# Mutations in a minibinder against a peptidyl-prolyl isomerase

The target is a peptidyl-prolyl cis-trans isomerase from Candidatus Kaiserbacteria.

Target sequence: MATYERDALKAEGFHIRDVRYGKGKEAMSRSEVAMHYTLETISGTMIRDTRAAGDEPYAFTIGAGNTIPGMSIGMLGMREGGVRTLVIPPQYAYGDKVTTGIPKGEAMVFTVSLISVK

Starting binder: GKLLYLDIHIAQKDPKSLEKNVEALFKILRDDPKAQKALVKDPKKFLKKNKIDFPGLESAELED

All structures and changes in binding described here are computed, not measured.

## Trial 1: p.Asp7Ile and p.Glu19Met

With p.Asp7Ile and p.Glu19Met, the binder is predicted to end up far weaker than its parent, the best design so far. In the parent, Asp7 of the first strand lies against target Arg17, and Glu19 of the first helix against target Ile73. The variant cannot be placed reliably, so its contacts offer no explanation, and it is discarded.

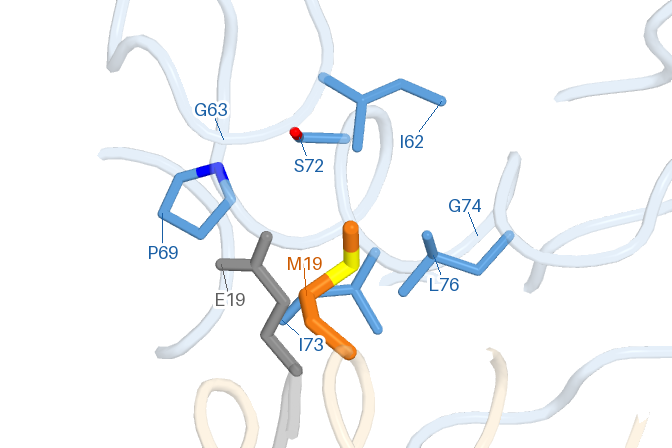
p.Glu19Met overlaid on the parent's pose, with the old side chain gray, the new one orange and target residues, including Ile62, Ile73 and Leu76, blue. Here and below, any dashes link polar atoms that lie close in one sampled model; the discussion ignores those that don't recur across predictions.

## Trial 2: p.Asp31Pro and p.Glu61Gln

For predicted binding, p.Asp31Pro with p.Glu61Gln is roughly neutral, and the parent stays. Binder loop residue 31 trades a salt bridge with target Arg79 for packing against target Tyr21, perhaps an even exchange. Binder residue 61 makes no lasting contact in either form.

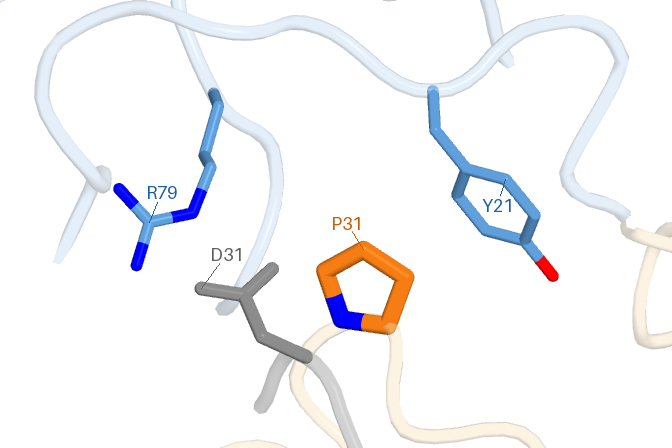
p.Asp31Pro with target Tyr21 and Arg79.

## Trial 3: p.Glu19Met and p.Phe26Tyr

The pair p.Glu19Met and p.Phe26Tyr is flagged in prediction as probably tighter than the parent. Where binder Glu19 meets only target Ile73, Met19 also reaches Gly63 and Leu76, a largely nonpolar patch that plausibly suits a flexible, uncharged side chain. Binder Tyr26 keeps the phenylalanine's contact with target Gly77 and adds packing and a hydrogen bond to target Arg84, presumably through its hydroxyl.

Neither mutation can be credited alone, and both are carried forward. The tolerance of Met19 here casts suspicion on p.Asp7Ile in trial 1.

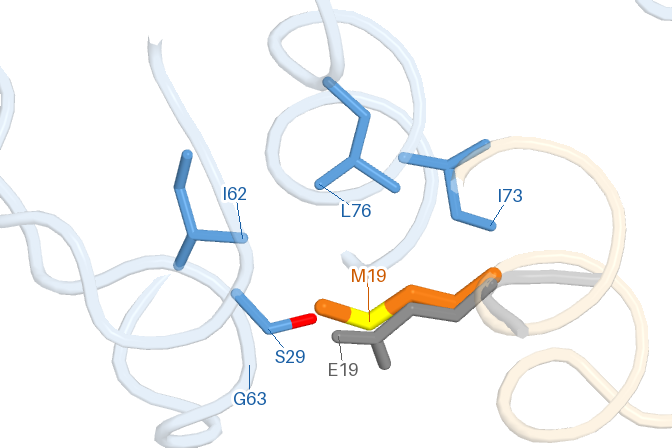
p.Glu19Met with target Ile62, Gly63, Ile73 and Leu76.

## Trial 4: p.Tyr5Glu and p.Gln12Gly

Together, p.Tyr5Glu and p.Gln12Gly greatly strengthen predicted binding. Binder Tyr5 hydrogen-bonds to target His15 and rests against it and Arg17. Glu5 retains only the arginine contact, where its negative charge may be favorable.

Binder Gly12 gives up the glutamine's backbone hydrogen bond to target Tyr92, but its neighbors Ala11 and Lys13 gain backbone bonds to target Glu12 and Tyr92, respectively. Glycine may let the loop settle more closely, although the two mutations' effects cannot be separated. Both enter the parent.

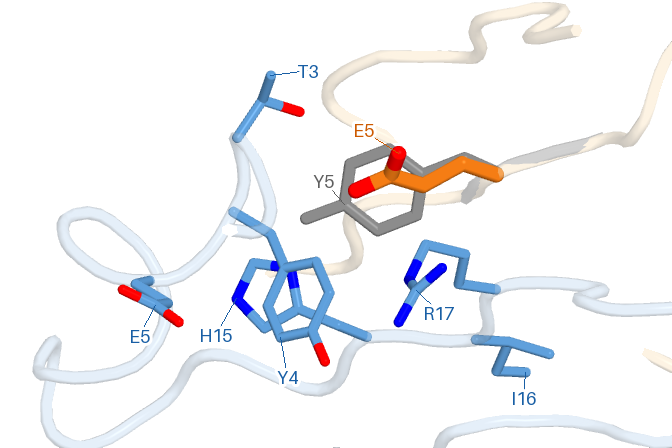
p.Tyr5Glu with target His15, Ile16 and Arg17.

## Trial 5: p.Ala11Leu and p.Glu23Asp

The combination of p.Ala11Leu and p.Glu23Asp counts as a heavy loss for predicted binding and is dropped. Binder Leu11 lacks the alanine's backbone bond to target Glu12. Binder Glu23 hydrogen-bonds to the backbone and side chain of target Ser29, whereas Asp23 merely grazes target Leu76. Aspartate keeps the charge but, being one methylene shorter, may lack the reach.

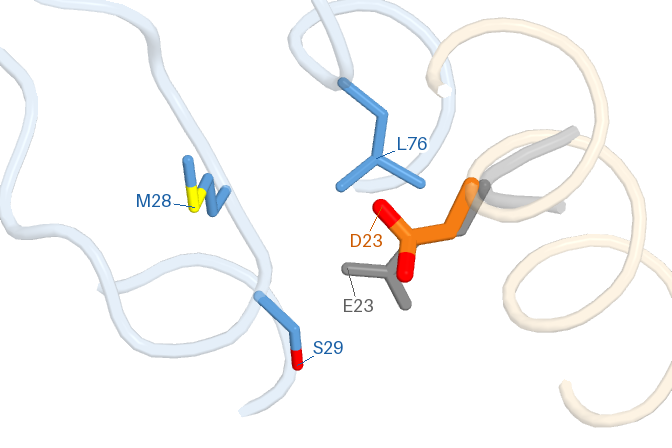
p.Glu23Asp with target Met28, Ser29 and Leu76.

## Trial 6: p.Leu6Glu and p.Glu61Val

The affinity of the p.Leu6Glu and p.Glu61Val variant is estimated to be far below that of the parent, which is retained. In the parent, binder Leu6 pairs its backbone with target Ile16 (rather than Asp18, as at the start), while binder Glu61 has no steady partner. No dependable complex emerges for the variant, leaving the cause open.

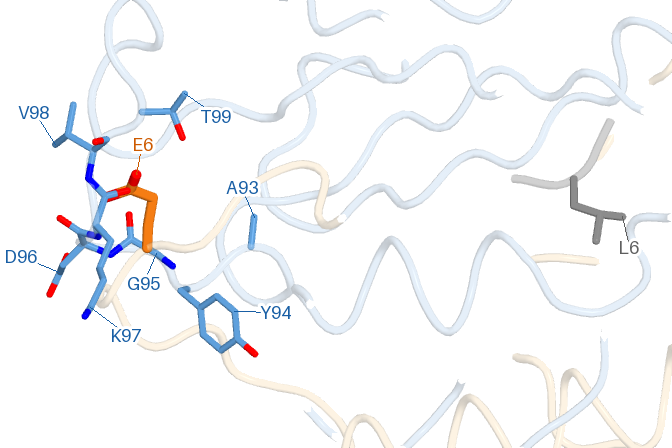
p.Leu6Glu overlaid on the parent's pose, with target residues Ala93 to Thr99.

## Trial 7: p.Glu23Thr and p.Arg30Asn

Introducing p.Glu23Thr and p.Arg30Asn yields a binder predicted to be weaker, so neither is kept. Binder Thr23, short like aspartate, loses the bonds to target Ser29 and only brushes Leu76. Binder Asn30 hydrogen-bonds to target Glu26 and the Gly77 backbone, where the parent's Arg30 has no stable contact. These gains apparently fail to offset losses at position 23 and elsewhere.

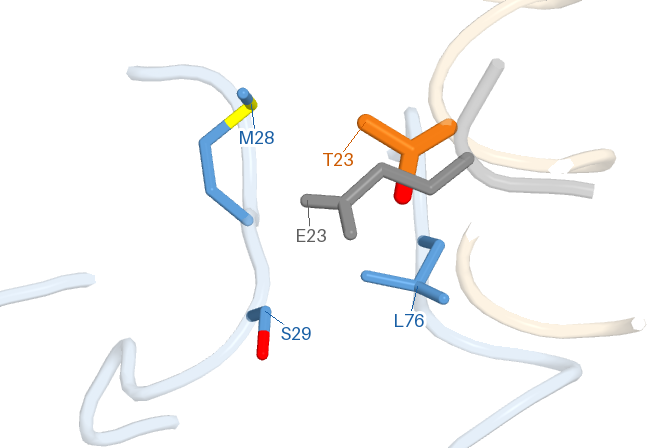
p.Glu23Thr with target Met28, Ser29 and Leu76.

## Trial 8: p.Leu6Ala and p.Asp7Asn

For modelled binding, p.Leu6Ala with p.Asp7Asn is strongly detrimental, and the parent stands. The mutations shrink the binder residue paired with target Ile16 and neutralize the one hydrogen-bonded to target His15. Either could unsettle the strand, but the variant's position is too uncertain to tell.

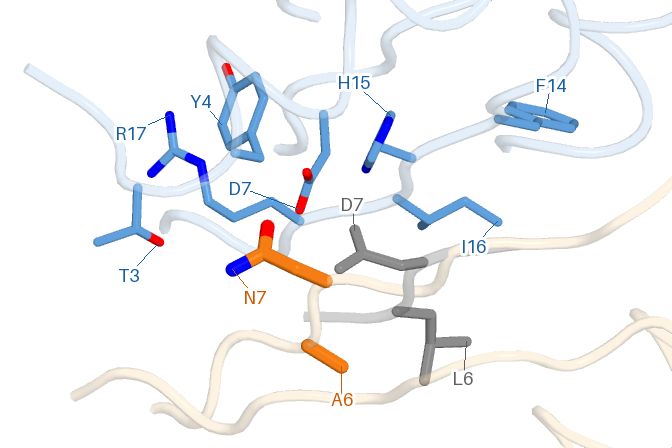
p.Leu6Ala and p.Asp7Asn overlaid on the parent's pose, with target Phe14, His15, Ile16 and Arg17.

## Trial 9: p.Leu6Ala and p.Ala11Tyr

Prediction marks p.Leu6Ala with p.Ala11Tyr as probably much looser than the parent, and the pair is set aside. The backbone bonds from these positions to target Ile16 and Glu12 disappear, and binder Tyr11 scarcely reaches target Tyr92. The binder shifts so that its Ile8 pairs with target Ile16, suggesting a slip in strand register, the alignment of residues between paired strands.

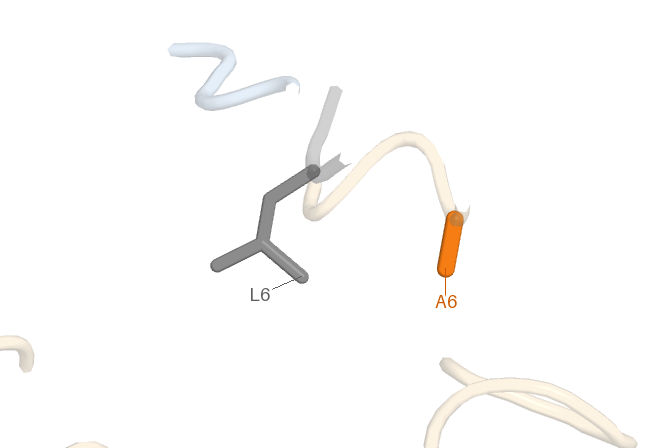
p.Leu6Ala, with the parent overlaid on the variant's pose.

## Trial 10: p.Leu6Met and p.Ala11Leu

Combined, p.Leu6Met and p.Ala11Leu greatly weaken predicted binding and are not adopted. Binder Met6 pairs with target Asp18 instead of Ile16, and binder Leu11 leans on target Glu12 without the alanine's backbone bond. Both variants containing Leu11 fare poorly, which suggests that bulk is unwelcome in this loop but does not isolate the effect.

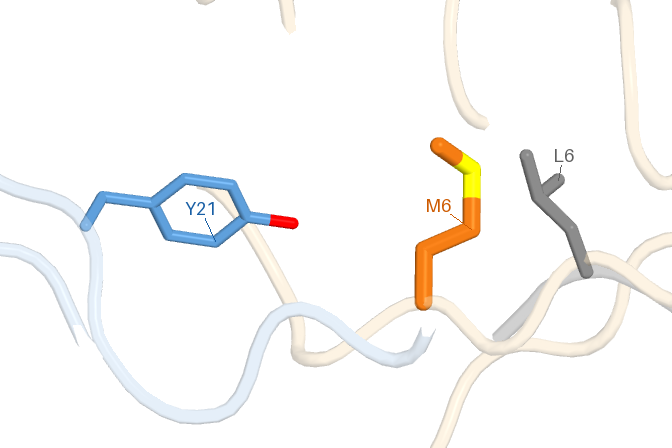
p.Leu6Met with target Tyr21, the parent overlaid on the variant's pose.

## Trial 11: p.Glu23Lys and p.Tyr26Ala

The pairing of p.Glu23Lys and p.Tyr26Ala amounts to a large loss in predicted binding and is rejected. It reverses the charge facing target Ser29 and removes the ring that covers target Leu76 and Gly77 and bonds to Arg84. Losing these helix anchors is a plausible cause, though no reliable bound structure is available to confirm it.

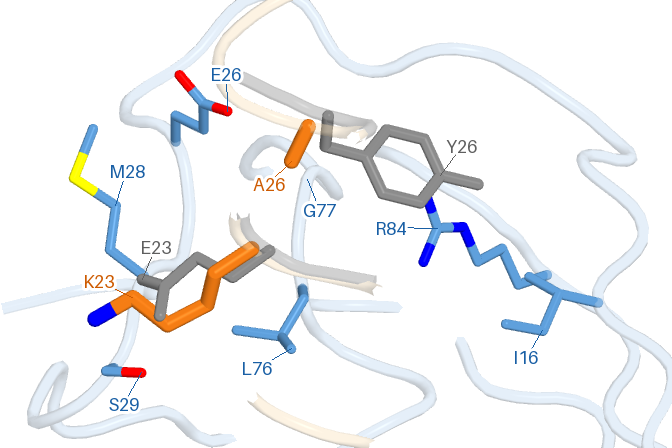
p.Glu23Lys and p.Tyr26Ala overlaid on the parent's pose, with target Ser29, Leu76, Gly77 and Arg84.

## Trial 12: p.Glu5Phe and p.Leu18Gly

With p.Glu5Phe and p.Leu18Gly, computed affinity is far lower, and the parent is kept. Binder Phe5 lies against target His15 and Arg17, much as tyrosine does, without glutamate's complementary charge. Binder Leu18 sits among target Phe14, Ile73 and Tyr92, whereas Gly18 hardly meets Ile73. Glycine probably leaves this hydrophobic site unfilled and may also destabilize the helix.

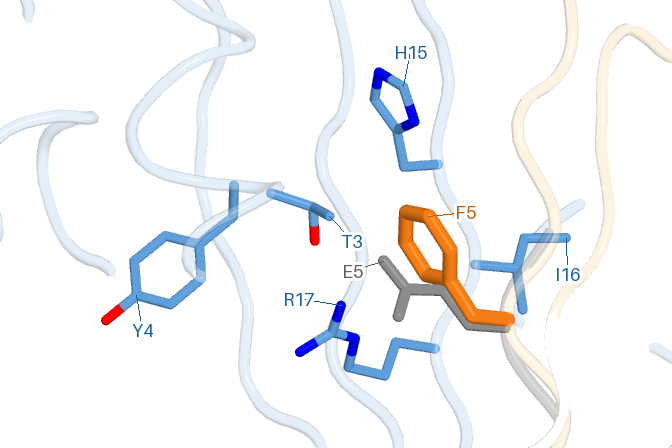
p.Glu5Phe with target His15, Ile16 and Arg17.

## Trial 13: p.Met19Lys and p.Tyr26Ala

Substituting p.Met19Lys and p.Tyr26Ala gives a binder expected to be much weaker, and neither is retained. The parent's Met19 contacts target Ile62, Gly63, Ile73 and Leu76, where burying lysine's charge would probably be costly. Binder Ala26 again lacks the group that bonds to target Arg84. Both explanations remain inferences, since the variant finds no convincing placement.

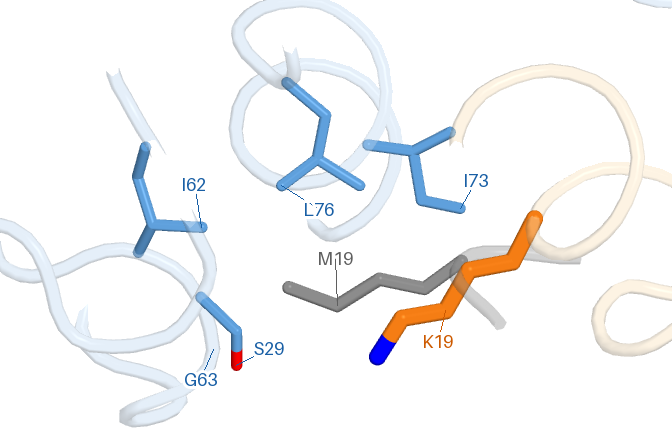
p.Met19Lys with target Ile62, Gly63, Ile73 and Leu76.

## Trial 14: p.Leu3Lys and p.Tyr26Met

For predicted binding, p.Leu3Lys with p.Tyr26Met is highly detrimental, leaving the parent in place. Binder Lys3 preserves the leucine's contacts with target Asp18, Val19 and Tyr21 but not Arg20, possibly through charge repulsion. Binder Met26 still meets target Gly77 but loses Leu76 and the hydrogen bond to Arg84, suggesting that hydrophobicity alone does not replace tyrosine.

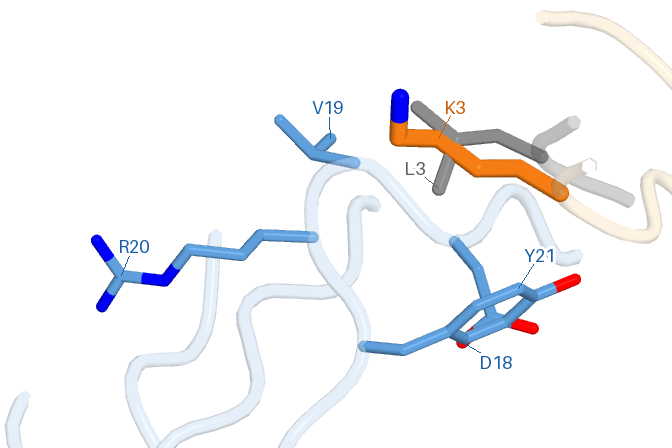
p.Leu3Lys with target Asp18, Val19, Arg20 and Tyr21.

## Trial 15: p.Leu4Phe and p.Leu6Phe

The p.Leu4Phe and p.Leu6Phe variant is modelled as probably looser than the parent and is not kept. Binder Leu4 pairs with target Asp18 and bonds through its backbone to Tyr21, whereas Phe4 simply rests against target Arg17. The binder moves, and its Phe6 takes over the Asp18 pairing. The larger rings may fit the parent's register poorly.

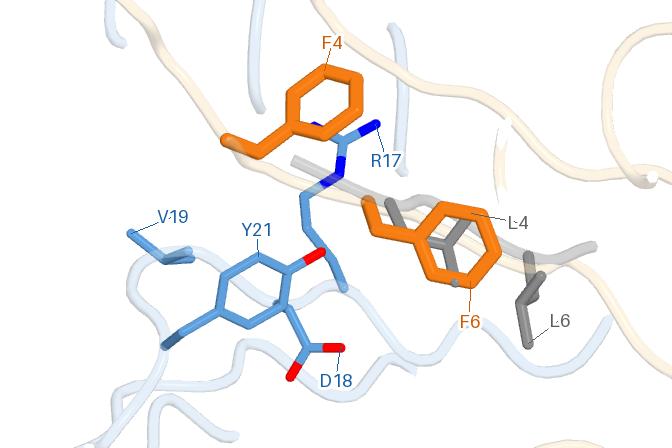
p.Leu4Phe and p.Leu6Phe with target Arg17, Asp18, Val19 and Tyr21, the parent overlaid on the variant's pose.

## Trial 16: p.Ala11Gly and p.Leu18Phe

Jointly, p.Ala11Gly and p.Leu18Phe sharply weaken computed binding and are discarded. Binder Gly11 loses the backbone bond to target Glu12, while binder Phe18 keeps the leucine's target partners, Phe14, Ile73 and Tyr92. Binder Tyr26 also loses touch with target Leu76. A looser loop or a crowded helix may contribute, but the contacts do not fully explain so large a decline.

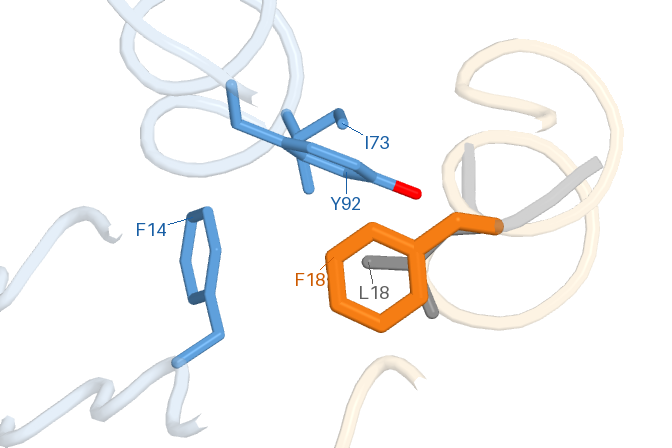
p.Leu18Phe with target Phe14, Ile73 and Tyr92.

## Trial 17: p.Glu5Asp and p.Asp7Glu

The exchange of p.Glu5Asp and p.Asp7Glu counts as a loss for predicted binding, and the parent remains. Binder Asp5 turns the contact with target Arg17 into a salt bridge, and binder Glu7 keeps the hydrogen bond to target His15 while also reaching Arg17. However, the strand slips, and binder Lys2 and Leu3 lose contacts with target Tyr21, Asp18 and Val19. This displacement may outweigh the local gains.

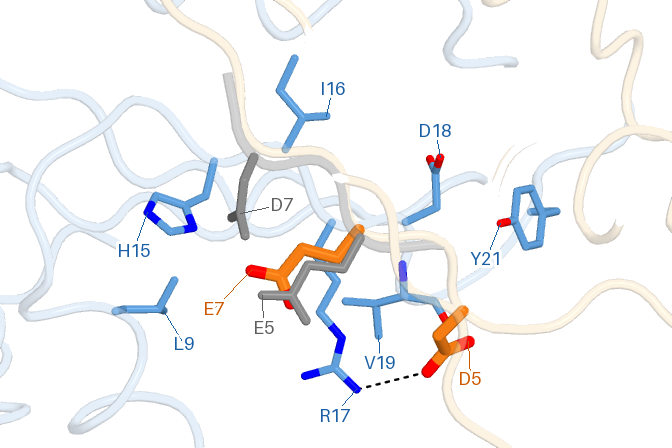
p.Glu5Asp and p.Asp7Glu with target His15, Arg17 and Val19, the parent overlaid on the variant's pose.

## The resulting design and what the predictions favor

The best design comes from trial 4. It carries p.Tyr5Glu, p.Gln12Gly, p.Glu19Met and p.Phe26Tyr, and is predicted to bind far better than the starting binder, with a confidently modelled interface.

Final binder: GKLLELDIHIAGKDPKSLMKNVEALYKILRDDPKAQKALVKDPKKFLKKNKIDFPGLESAELED

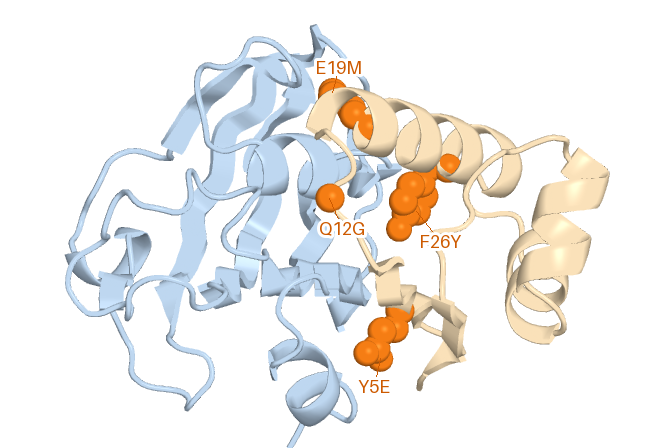
The final complex, with the target pale blue, the binder pale orange and side chains that differ from the start as orange spheres.

The predictions favor a binder strand and loop whose residues 4, 6, 8 and 10 pair with the backbone of target Asp18, Ile16, Phe14 and Glu12, respectively. The preferred binder has leucines at 3, 4 and 6, glutamate at 5 beside target Arg17, aspartate at 7 beside target His15, and a compact Ala11–Gly12 loop.

Along the binder helix, they favor nonaromatic hydrophobic residues, Leu18, Met19 and Val22, around target Ile73. Polar anchors with sufficient reach follow: binder Glu23 for target Ser29 and binder Tyr26 for target Arg84.

Because the mutations come in pairs, individual preferences remain inferences. With that caution, the predictions argue against changes that shift the strand register, replacing Ala11 or Leu18 with larger or smaller residues, placing a charge at 19, shortening residue 23, or removing the tyrosine at 26.